An arginine flanked by small and greasy side chains is the most distinctive residue of this site on the target, a TraR/DksA family transcriptional regulator. Elsewhere on the site, neighbouring helices present leucines among charged and polar groups.

Target sequence: MPKPSPRENLLAARSDAQRRSEALAHEHADIIAATQFAAIDDEHDPEGSTIAYERTQTAQLLADTHDEVNEIDAALLRVEDGSYGKCQQCGEPIAPARLEALPATRLCLSCAASRR

The starting design, a 67-residue minibinder: QKKSKKKRNKLIKEILLLLIDQLRIFIKKLKKEAYKDGPGNRRLKIIILALEQVIKYLSDIVAELNQ

Co-folded model of the target and the binder:
């Protein structure tokens, strides 16, 4: 059996991220509705504070899925233009084990910590 | 003096980079588990967010070691 290609790995990761995005968008809408009820209550209580915290968490997770999809789409372009697997900062090959675990990464381990 | 600090900082940086990479791999697995059945598992979402914050702190330390 041939191993999944980088393109196949990226598409599977993209499908996973889209599924998470849909679940999070649904949860976010539910939390927004609950926040509207809390605002009508006019009380500052622990339940209102808990809903606000959950809203922030869900929004952060949702934004992260959008970034994840964008990173995967960028990686798919690198597969198409032949540059996939090379660190965009230093030009060295990215370790195969790293690409297998993090297929959308554009940087080798050393360069990734510099946030580039 | 400066040589010793630079050599120590390089070692610390390399250790932190490996830790950050392993945390990212672990977070990927947690995300898969958290949403495998539709709506996200609340406990796993909290753990994911906490680990992402740890990565942010470790990344800041690496950046300061670079000067």
């Amino acid at each position: 059996m041939p191993k999944p290609s980088p393109r196949e790995n990226l598409l599977a990761a993209r499908s996973d991220a889209q599924r998470r995005s849909e679940a999070l968008a649904h949860e976010h809408a539910d939390i927004i509705a609950a926040t509207q009820f809390a605002a009508i209550d006019d009380e500052h209580d622990p339940e209102g504070s808990t809903i606000a915290y959950e809203r922030t968490q869900t929004a952060q997770l949702l934004a992260d899925t959008h970034d994840e999809v964008n990173e995967i789409d960028a990686a798919l372009l690198r597969v198409e233009d032949g540059s996939y697997g090379k660190c965009q900062q230093c030009g060295e090959p990215i370790a195969p084990a790293r690409l297998e675990a993090l297929p959308a990464t554009r940087l080798c381990l050393s360069c990734a910590a510099s946030r580039r | 003096q400066k040589k010793s600090k630079k050599k120590r900082n390089k070692l610390i940086k390399e250790i932190l980079l490996l830790l950050i990479d392993q945390l990212r791999i672990f977070i990927k697995k947690l995300k898969k588990e958290a949403y495998k059945d539709g709506p996200g598992n609340r406990r796993l979402k909290i753990i994911i967010l906490a680990l992402e914050q740890v990565i942010k702190y470790l990344s800041d330390i690496v950046a300061e070691l670079n000067q």

All structures and binding outcomes described here were predicted by computer, and none was measured at the bench.

The binder began with two helices against the target. The first reached from the patch around target Arg98, Ala101 and Leu109 to target Arg20 and Leu24, while the second ran past target Glu54, Gln57, Leu61 and Asp64. Below, a substituted residue always belongs to the binder, and the partners it touched belong to the target.

The first variant put proline in place of Asp21, which formed a salt bridge with Arg98 and rested on Leu109, and serine in place of Pro39, which grazed Glu27. It ranked lower than the start, with no reliable binding arrangement. Proline cannot keep that salt bridge and tends to disrupt helices, making it the likelier cause.

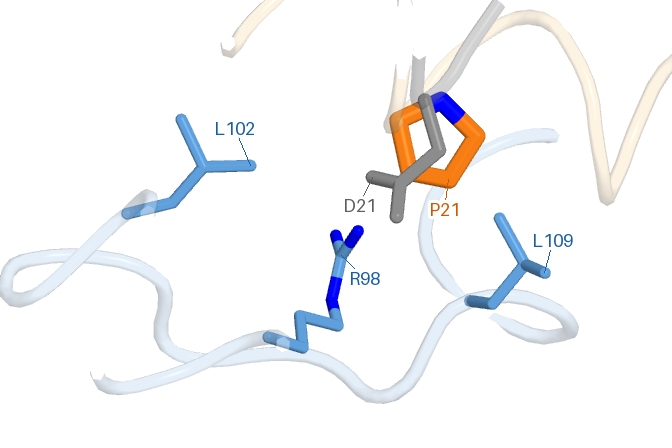
Proline in place of Asp21, laid onto the earlier design's pose, with the old side chain gray, the new one orange and target Arg98, Leu102 and Leu109 blue. The close-ups each come from a single predicted structure, whose polar contacts are dashed; some don't hold up in repeat predictions, and the text doesn't count them.

Next came phenylalanine in place of Tyr35, which lay against Arg20, Ala23 and Leu24, and serine in place of Ile46, which only brushed Gln57. This ranked higher and became the best design so far. Phe35 stayed on Arg20 and Leu24, and Ser46 hydrogen-bonded to Tyr53 and Gln57, although binder Gly40 lost its backbone hydrogen bond to target Glu27. Serine probably suited those polar neighbours better, but either substitution could have supplied the gain.

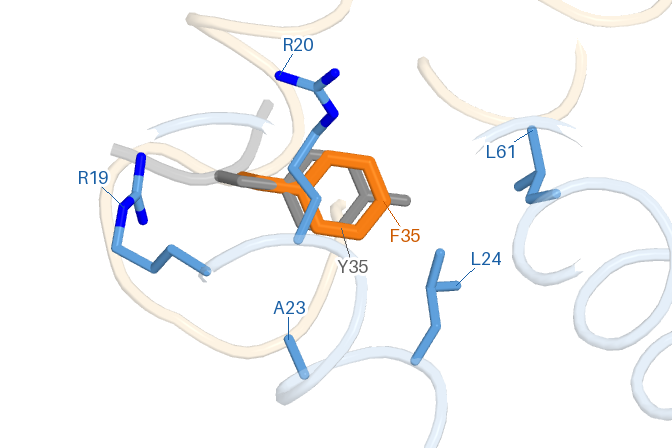
Phenylalanine in place of Tyr35, near target Arg20, Ala23 and Leu24.

That design then received tyrosine in place of both Leu17 and Lys31, glutamate in place of Lys36 and histidine in place of Lys45. Leu17 had covered Leu109, Ser110 and Ala113, Lys31 had paired with Glu68 and Lys45 with Glu27, and Lys36 had no lasting partner. The variant ranked far lower and could not be placed with confidence. Crowding at position 17 and lost charge pairing at 45 were both plausible causes.

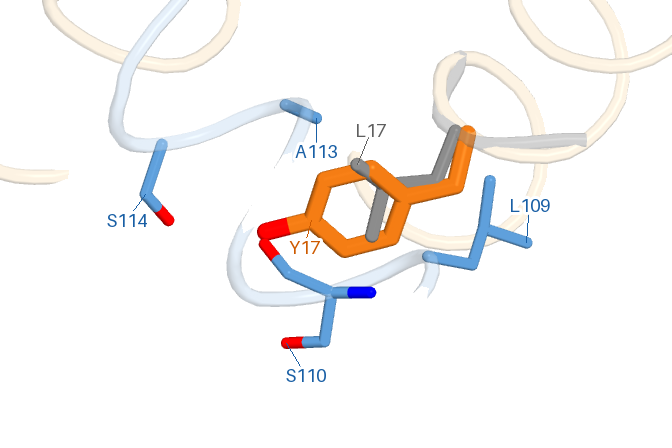
Tyrosine in place of Leu17, laid onto the earlier pose beside target Leu109, Ser110 and Ala113.

Another variant had tryptophan in place of Phe35, the ring on Arg20 and Leu24, and aspartate in place of Glu52, which sat near the similarly charged Asp64. Its rank was about level, so it was not kept. Trp35 held the same partners and also reached Leu61, suggesting room for a larger ring, while Asp52 still set acid against acid.

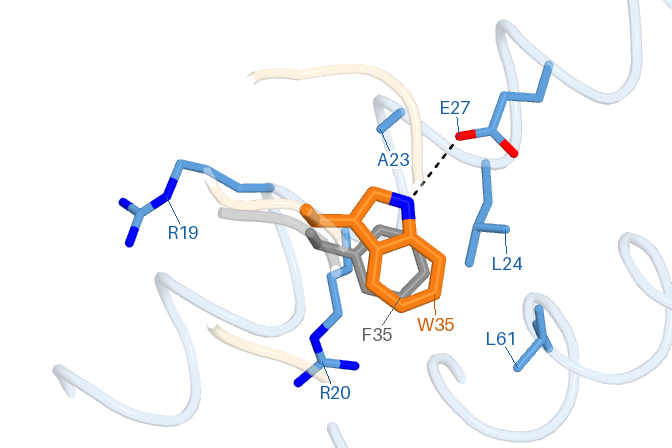
Tryptophan in place of Phe35, with target Arg20, Leu24 and Leu61.

Leucine in place of Phe35, again at Arg20 and Leu24, was paired with valine in place of Ser59, which skimmed Ala113 and Arg116. The pair ranked far lower. No dependable complex emerged, so it is only an inference that leucine lacked the broad, flat face this patch favored.

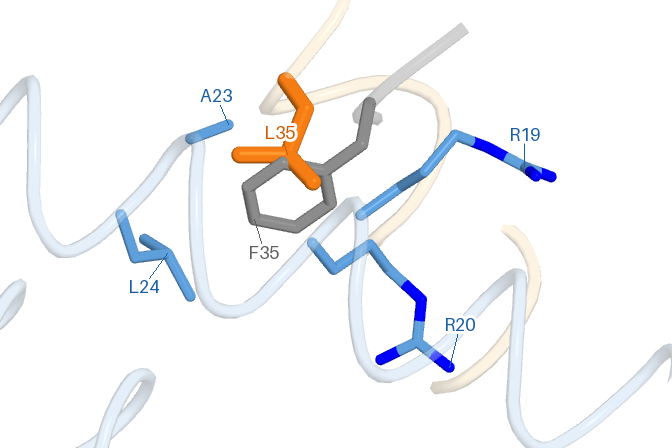
Leucine in place of Phe35, beside target Arg20, Ala23 and Leu24.

The next variant carried tryptophan in place of Asp21, glutamine in place of Arg42 and alanine in place of Asn66. Asp21 and Arg42 had formed salt bridges with Arg98 and Glu54 respectively, while Asn66 had scarcely met Ser114. It ranked far lower, its position on the target uncertain. Giving up complementary charges on both helices at once may have been too costly.

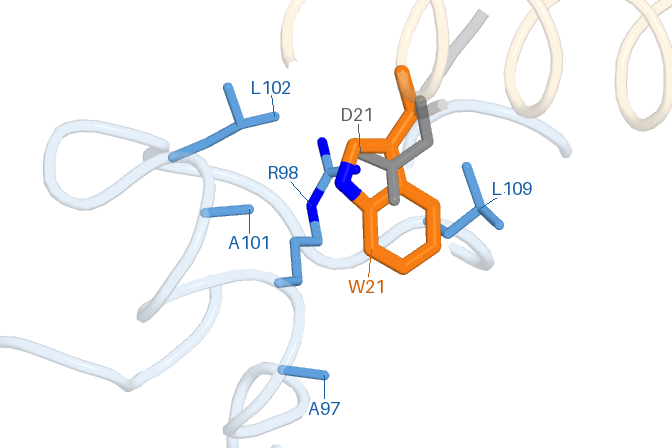
Tryptophan in place of Asp21, with target Arg98, Ala101 and Leu109.

Leucine in place of Arg24 came with lysine in place of Ile48 and isoleucine in place of Glu52. Arg24 had leaned on Leu102 close to the positive Arg98, Ile48 had grazed Leu61, and Glu52 had faced Asp64. The result ranked far lower and had no convincing fit. Removing like-charge pairings sounds helpful, but these replacements apparently cost more than any repulsion they relieved.

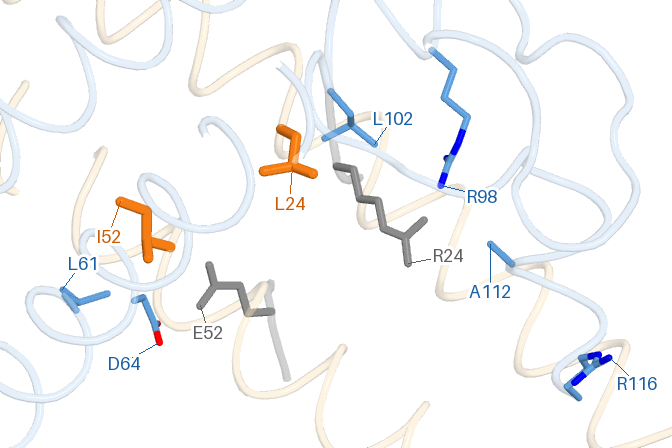
Leucine in place of Arg24 and isoleucine in place of Glu52, with target Asp64, Arg98 and Leu102.

A hydrophobic set followed: phenylalanine in place of Leu17, leucine in place of Ile20, and valine in place of both Phe35 and Glu52. Ile20 had no regular partner, whereas Leu17 lay on the Leu109 patch, Phe35 on Arg20 and Leu24, and Glu52 near Asp64. This ranked far lower, without a settled placement. Added bulk at 17 or the missing ring at 35 could have contributed.

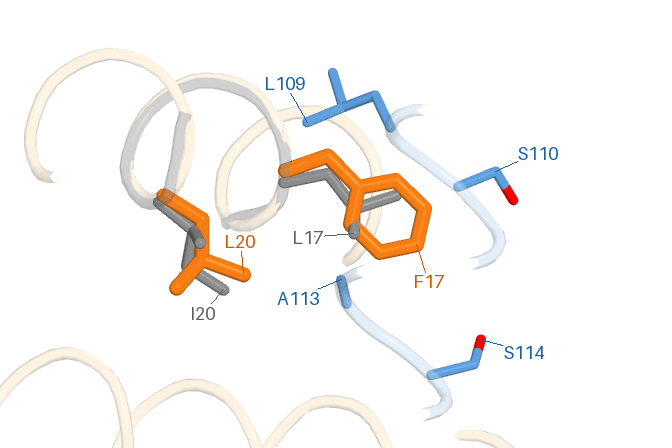
Phenylalanine in place of Leu17 and leucine in place of Ile20, laid onto the earlier pose near target Leu109 and Ala113.

Phenylalanine in place of Asp21, the partner of Arg98, was tried with asparagine in place of Ser46, which bonded to Tyr53 and Gln57. The variant ranked lower. Asn46 preserved those hydrogen bonds, and Phe21 settled against Arg98, Ala101 and Leu102. The binder's tail gained contact with target Ala113 and Arg116, while its Ile25 left target Leu102. The new packing seemingly did not repay the lost salt bridge.

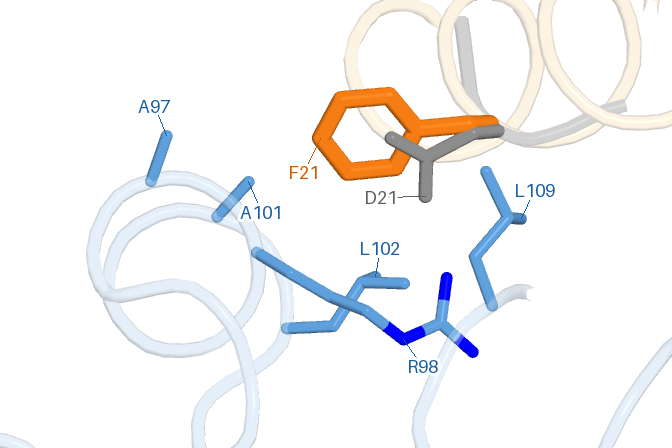
Phenylalanine in place of Asp21, among target Arg98, Ala101 and Leu102.

Then came tryptophan in place of Lys36, a loop residue with no persistent contact, and tyrosine in place of Glu52, the neighbour of Asp64. Together they ranked far lower. The binder had no clear position, leaving no contacts to show which large ring was responsible.

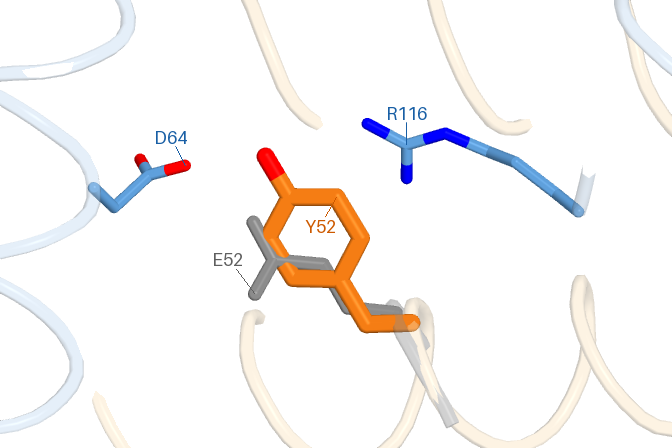
Tyrosine in place of Glu52, with target Asp64 and Arg116.

Valine in place of Leu18, which touched Leu109, was combined with tyrosine in place of Phe35, over Arg20 and Leu24. The combination ranked far lower and gave no trustworthy complex. Since the starting design had accommodated Tyr35, the shorter side chain at 18 may have shared the blame.

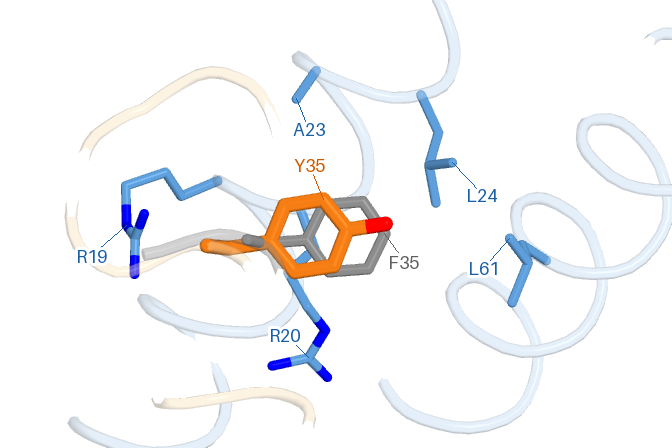
Tyrosine in place of Phe35, near target Arg20, Ala23 and Leu24.

The following variant used glutamate in place of Arg24, which lay on Leu102 near Arg98, and arginine in place of Phe35, which covered Arg20 and Leu24. It ranked far lower, and its placement was unreliable. An acid near Arg98 looked reasonable, but trading the ring for a positive charge beside Arg20 may have outweighed any benefit.

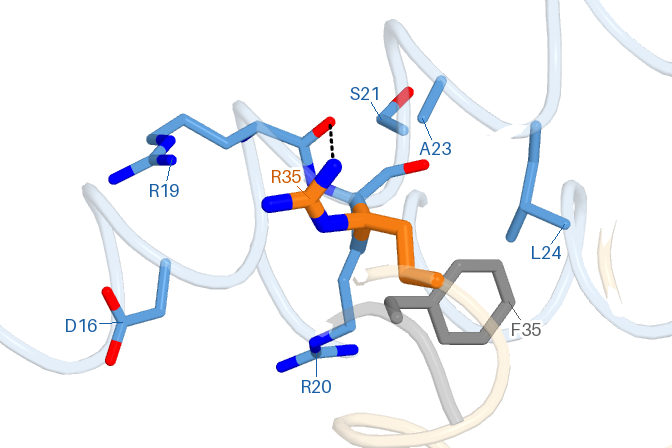
Arginine in place of Phe35, with target Arg19, Arg20 and Leu24.

Tyrosine in place of Phe35 appeared again with glutamine in place of Arg24, glutamate in place of Lys32 and tyrosine in place of Arg42. Besides the ring's contact with Arg20 and Leu24, this involved Arg24 on Leu102, Lys32 just reaching Asp16, and Arg42 paired with Glu54. It ranked far lower, with the binding arrangement unresolved. Losing a salt bridge and bringing an acid toward Asp16 were possible reasons.

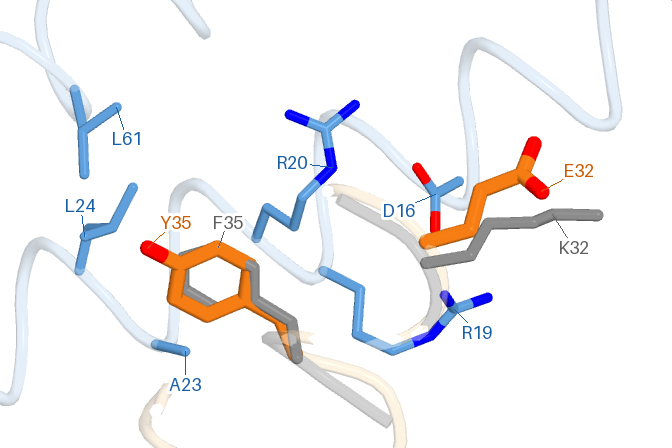
Tyrosine in place of Phe35 and glutamate in place of Lys32, with target Asp16, Arg20 and Leu24.

Another combination put tyrosine in place of both Lys31 and Phe35, and aspartate in place of Glu52. Lys31 had rested on Arg20 while pairing with Glu68, Phe35 had touched Arg20 and Leu24, and Glu52 had sat near Asp64. This ranked far lower, with no credible complex. Every return to Tyr35 had now fared badly, hinting that its hydroxyl was unwelcome, though it was never tested alone.

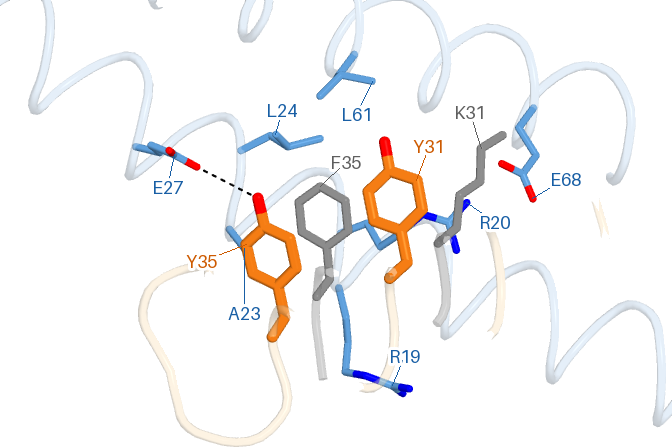
Tyrosine in place of Phe35 and Lys31, with target Arg20, Leu24 and Glu68.

Histidine in place of Arg24, on Leu102 and close to Arg98, was joined by tyrosine in place of Ser59, which lightly touched Ala113 and Arg116. The variant ranked higher, and both substitutions passed into the best design so far. His24 lay against Ala101 and Leu102, whereas Tyr59 had no consistent partner. Binder Lys10 gained a hydrogen bond to target Ser110, and binder Asp21 reached target Ala101. The hydrogen bond from binder Lys28 moved along the target backbone from Ala101 to Glu100, and binder Ile25 left target Leu102. Histidine plausibly eased repulsion from Arg98 while preserving packing, although its effect was not isolated.

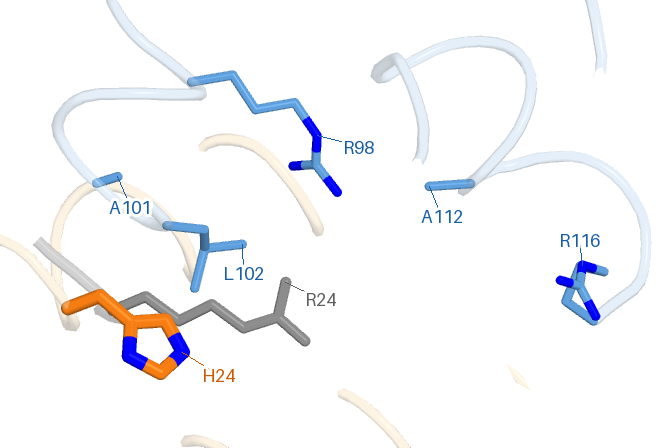
Histidine in place of Arg24, with target Arg98, Ala101 and Leu102.

Onto that design went alanine in place of Gly40, tyrosine in place of Leu49 and aspartate in place of Ala63. Only Leu49 had regular partners, namely Gln57, Gln60 and Leu61. Ranking higher, this became the best design so far. Tyr49 lay across the two glutamines without Leu61, Ala40 grazed Glu27, and Asp63 made no lasting contact. Binder Lys45 also gained a salt bridge to target Glu54 and a hydrogen bond to target Thr58. A polar ring may have suited the glutamines, and those extra bonds may have helped, but the three substitutions could not be separated.

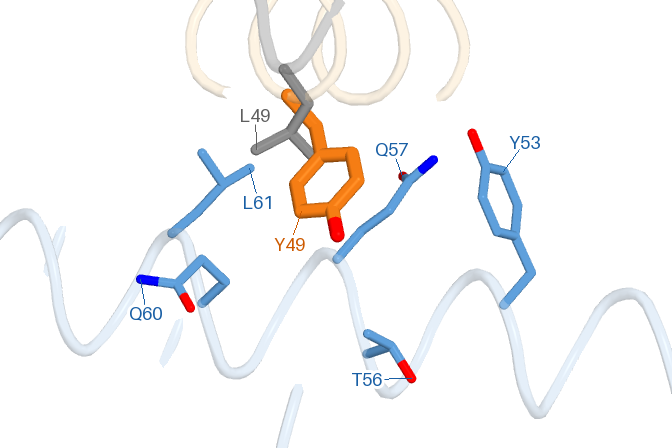
Tyrosine in place of Leu49, with target Gln57, Gln60 and Leu61.

Next were phenylalanine in place of Glu14, tryptophan in place of Pro39, arginine in place of Lys45 and histidine in place of Tyr49. Glu14 had touched Ala113, Pro39 had no stable partner, Lys45 had engaged Glu27, Glu54, Thr58 and Leu61, and Tyr49 had covered Gln57 and Gln60. The variant ranked far lower and could not be positioned reliably. Arginine kept the charge at 45, but its broader tip may not have fitted lysine's network, and the other changes could also have hurt.

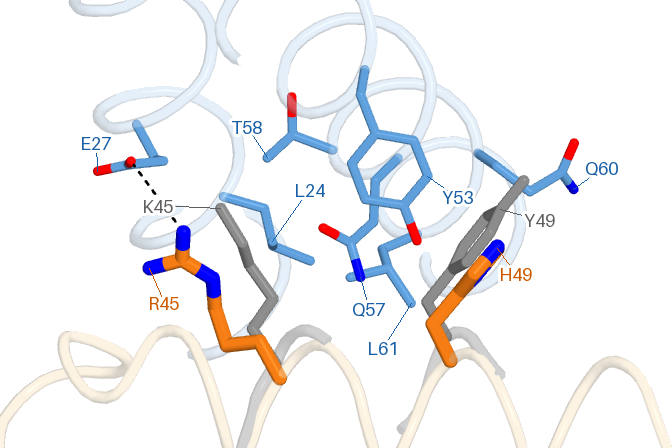
Arginine in place of Lys45 and histidine in place of Tyr49, with target Glu27, Gln57, Thr58 and Gln60.

Valine in place of Leu17 was combined with leucine in place of Ile25, tyrosine in place of Lys31 and lysine in place of Glu52. Leu17 had covered Leu109, Ala112 and Ala113, Ile25 had touched Ala101, Lys31 had met Arg20 and Glu68, and Glu52 had faced Asp64. This ranked higher, and all four were kept. Val17 retained leucine's partners, Leu25 reached Glu100 as well as Ala101, and Tyr31 lay on Arg20, shedding a like-charge pairing along with the Glu68 salt bridge. Lys52 rested on Leu61 and formed a salt bridge with Asp64. The binder's Tyr59 now met target Arg116, and its Val62 and Asn66 met target Ala113, while its Lys10, Lys13 and Glu14 gave up interactions with target Ser110 or Ala113. Turning repulsion into attraction at 52 was an appealing explanation, though the gain belonged to the whole set.

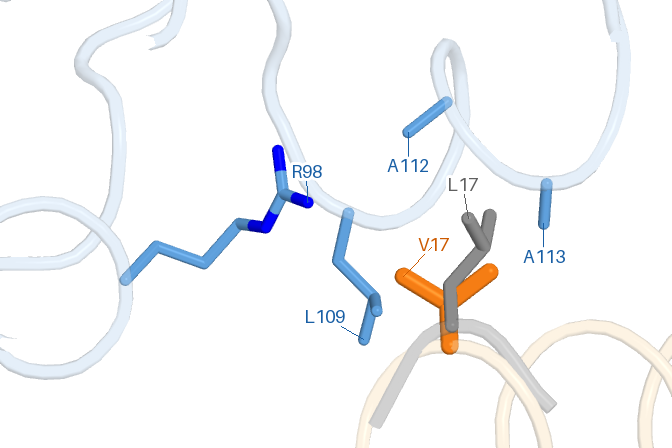
Valine in place of Leu17, with target Leu109, Ala112 and Ala113.

That variant was the best overall. It ranked far higher than the start, and its interface was predicted with confidence.

Final sequence: QKKSKKKRNKLIKEILVLLIDQLHLFIKKLYKEAFKDGPANRRLKSIIYALKQVIKYLYDIVDELNQ

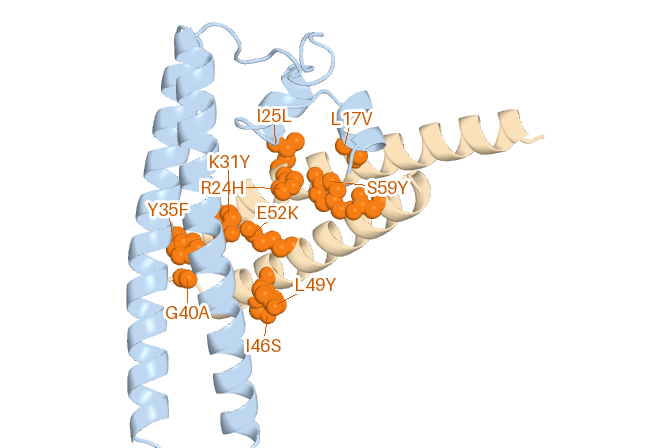
The final complex, with the target pale blue, the binder pale orange and the side chains that differ from the start as orange spheres.

On the binder's first helix, the predictions favored modest aliphatic side chains at 17 and 18 against target Leu109, aspartate at 21 for target Arg98, and histidine at 24 with leucine at 25 over target Glu100 to Leu102. Around target Arg20 and Leu24 they favored phenylalanine at 35, with tryptophan tolerated, and accepted tyrosine at 31.

On the second helix, they favored positive charges facing the target's acids: arginine at 42 for Glu54, lysine at 45 for Glu27 and Glu54, and lysine at 52 for Asp64. Serine at 46 and tyrosine at 49 suited the polar surface around target Gln57.

The predictions argued against losing the acid at 21, putting aromatic bulk at 17, using tyrosine or a non-aromatic residue at 35, disturbing Arg42 or Lys45, and placing hydrophobic side chains at 52. Because every variant changed several residues, each of these preferences remains an inference from combinations.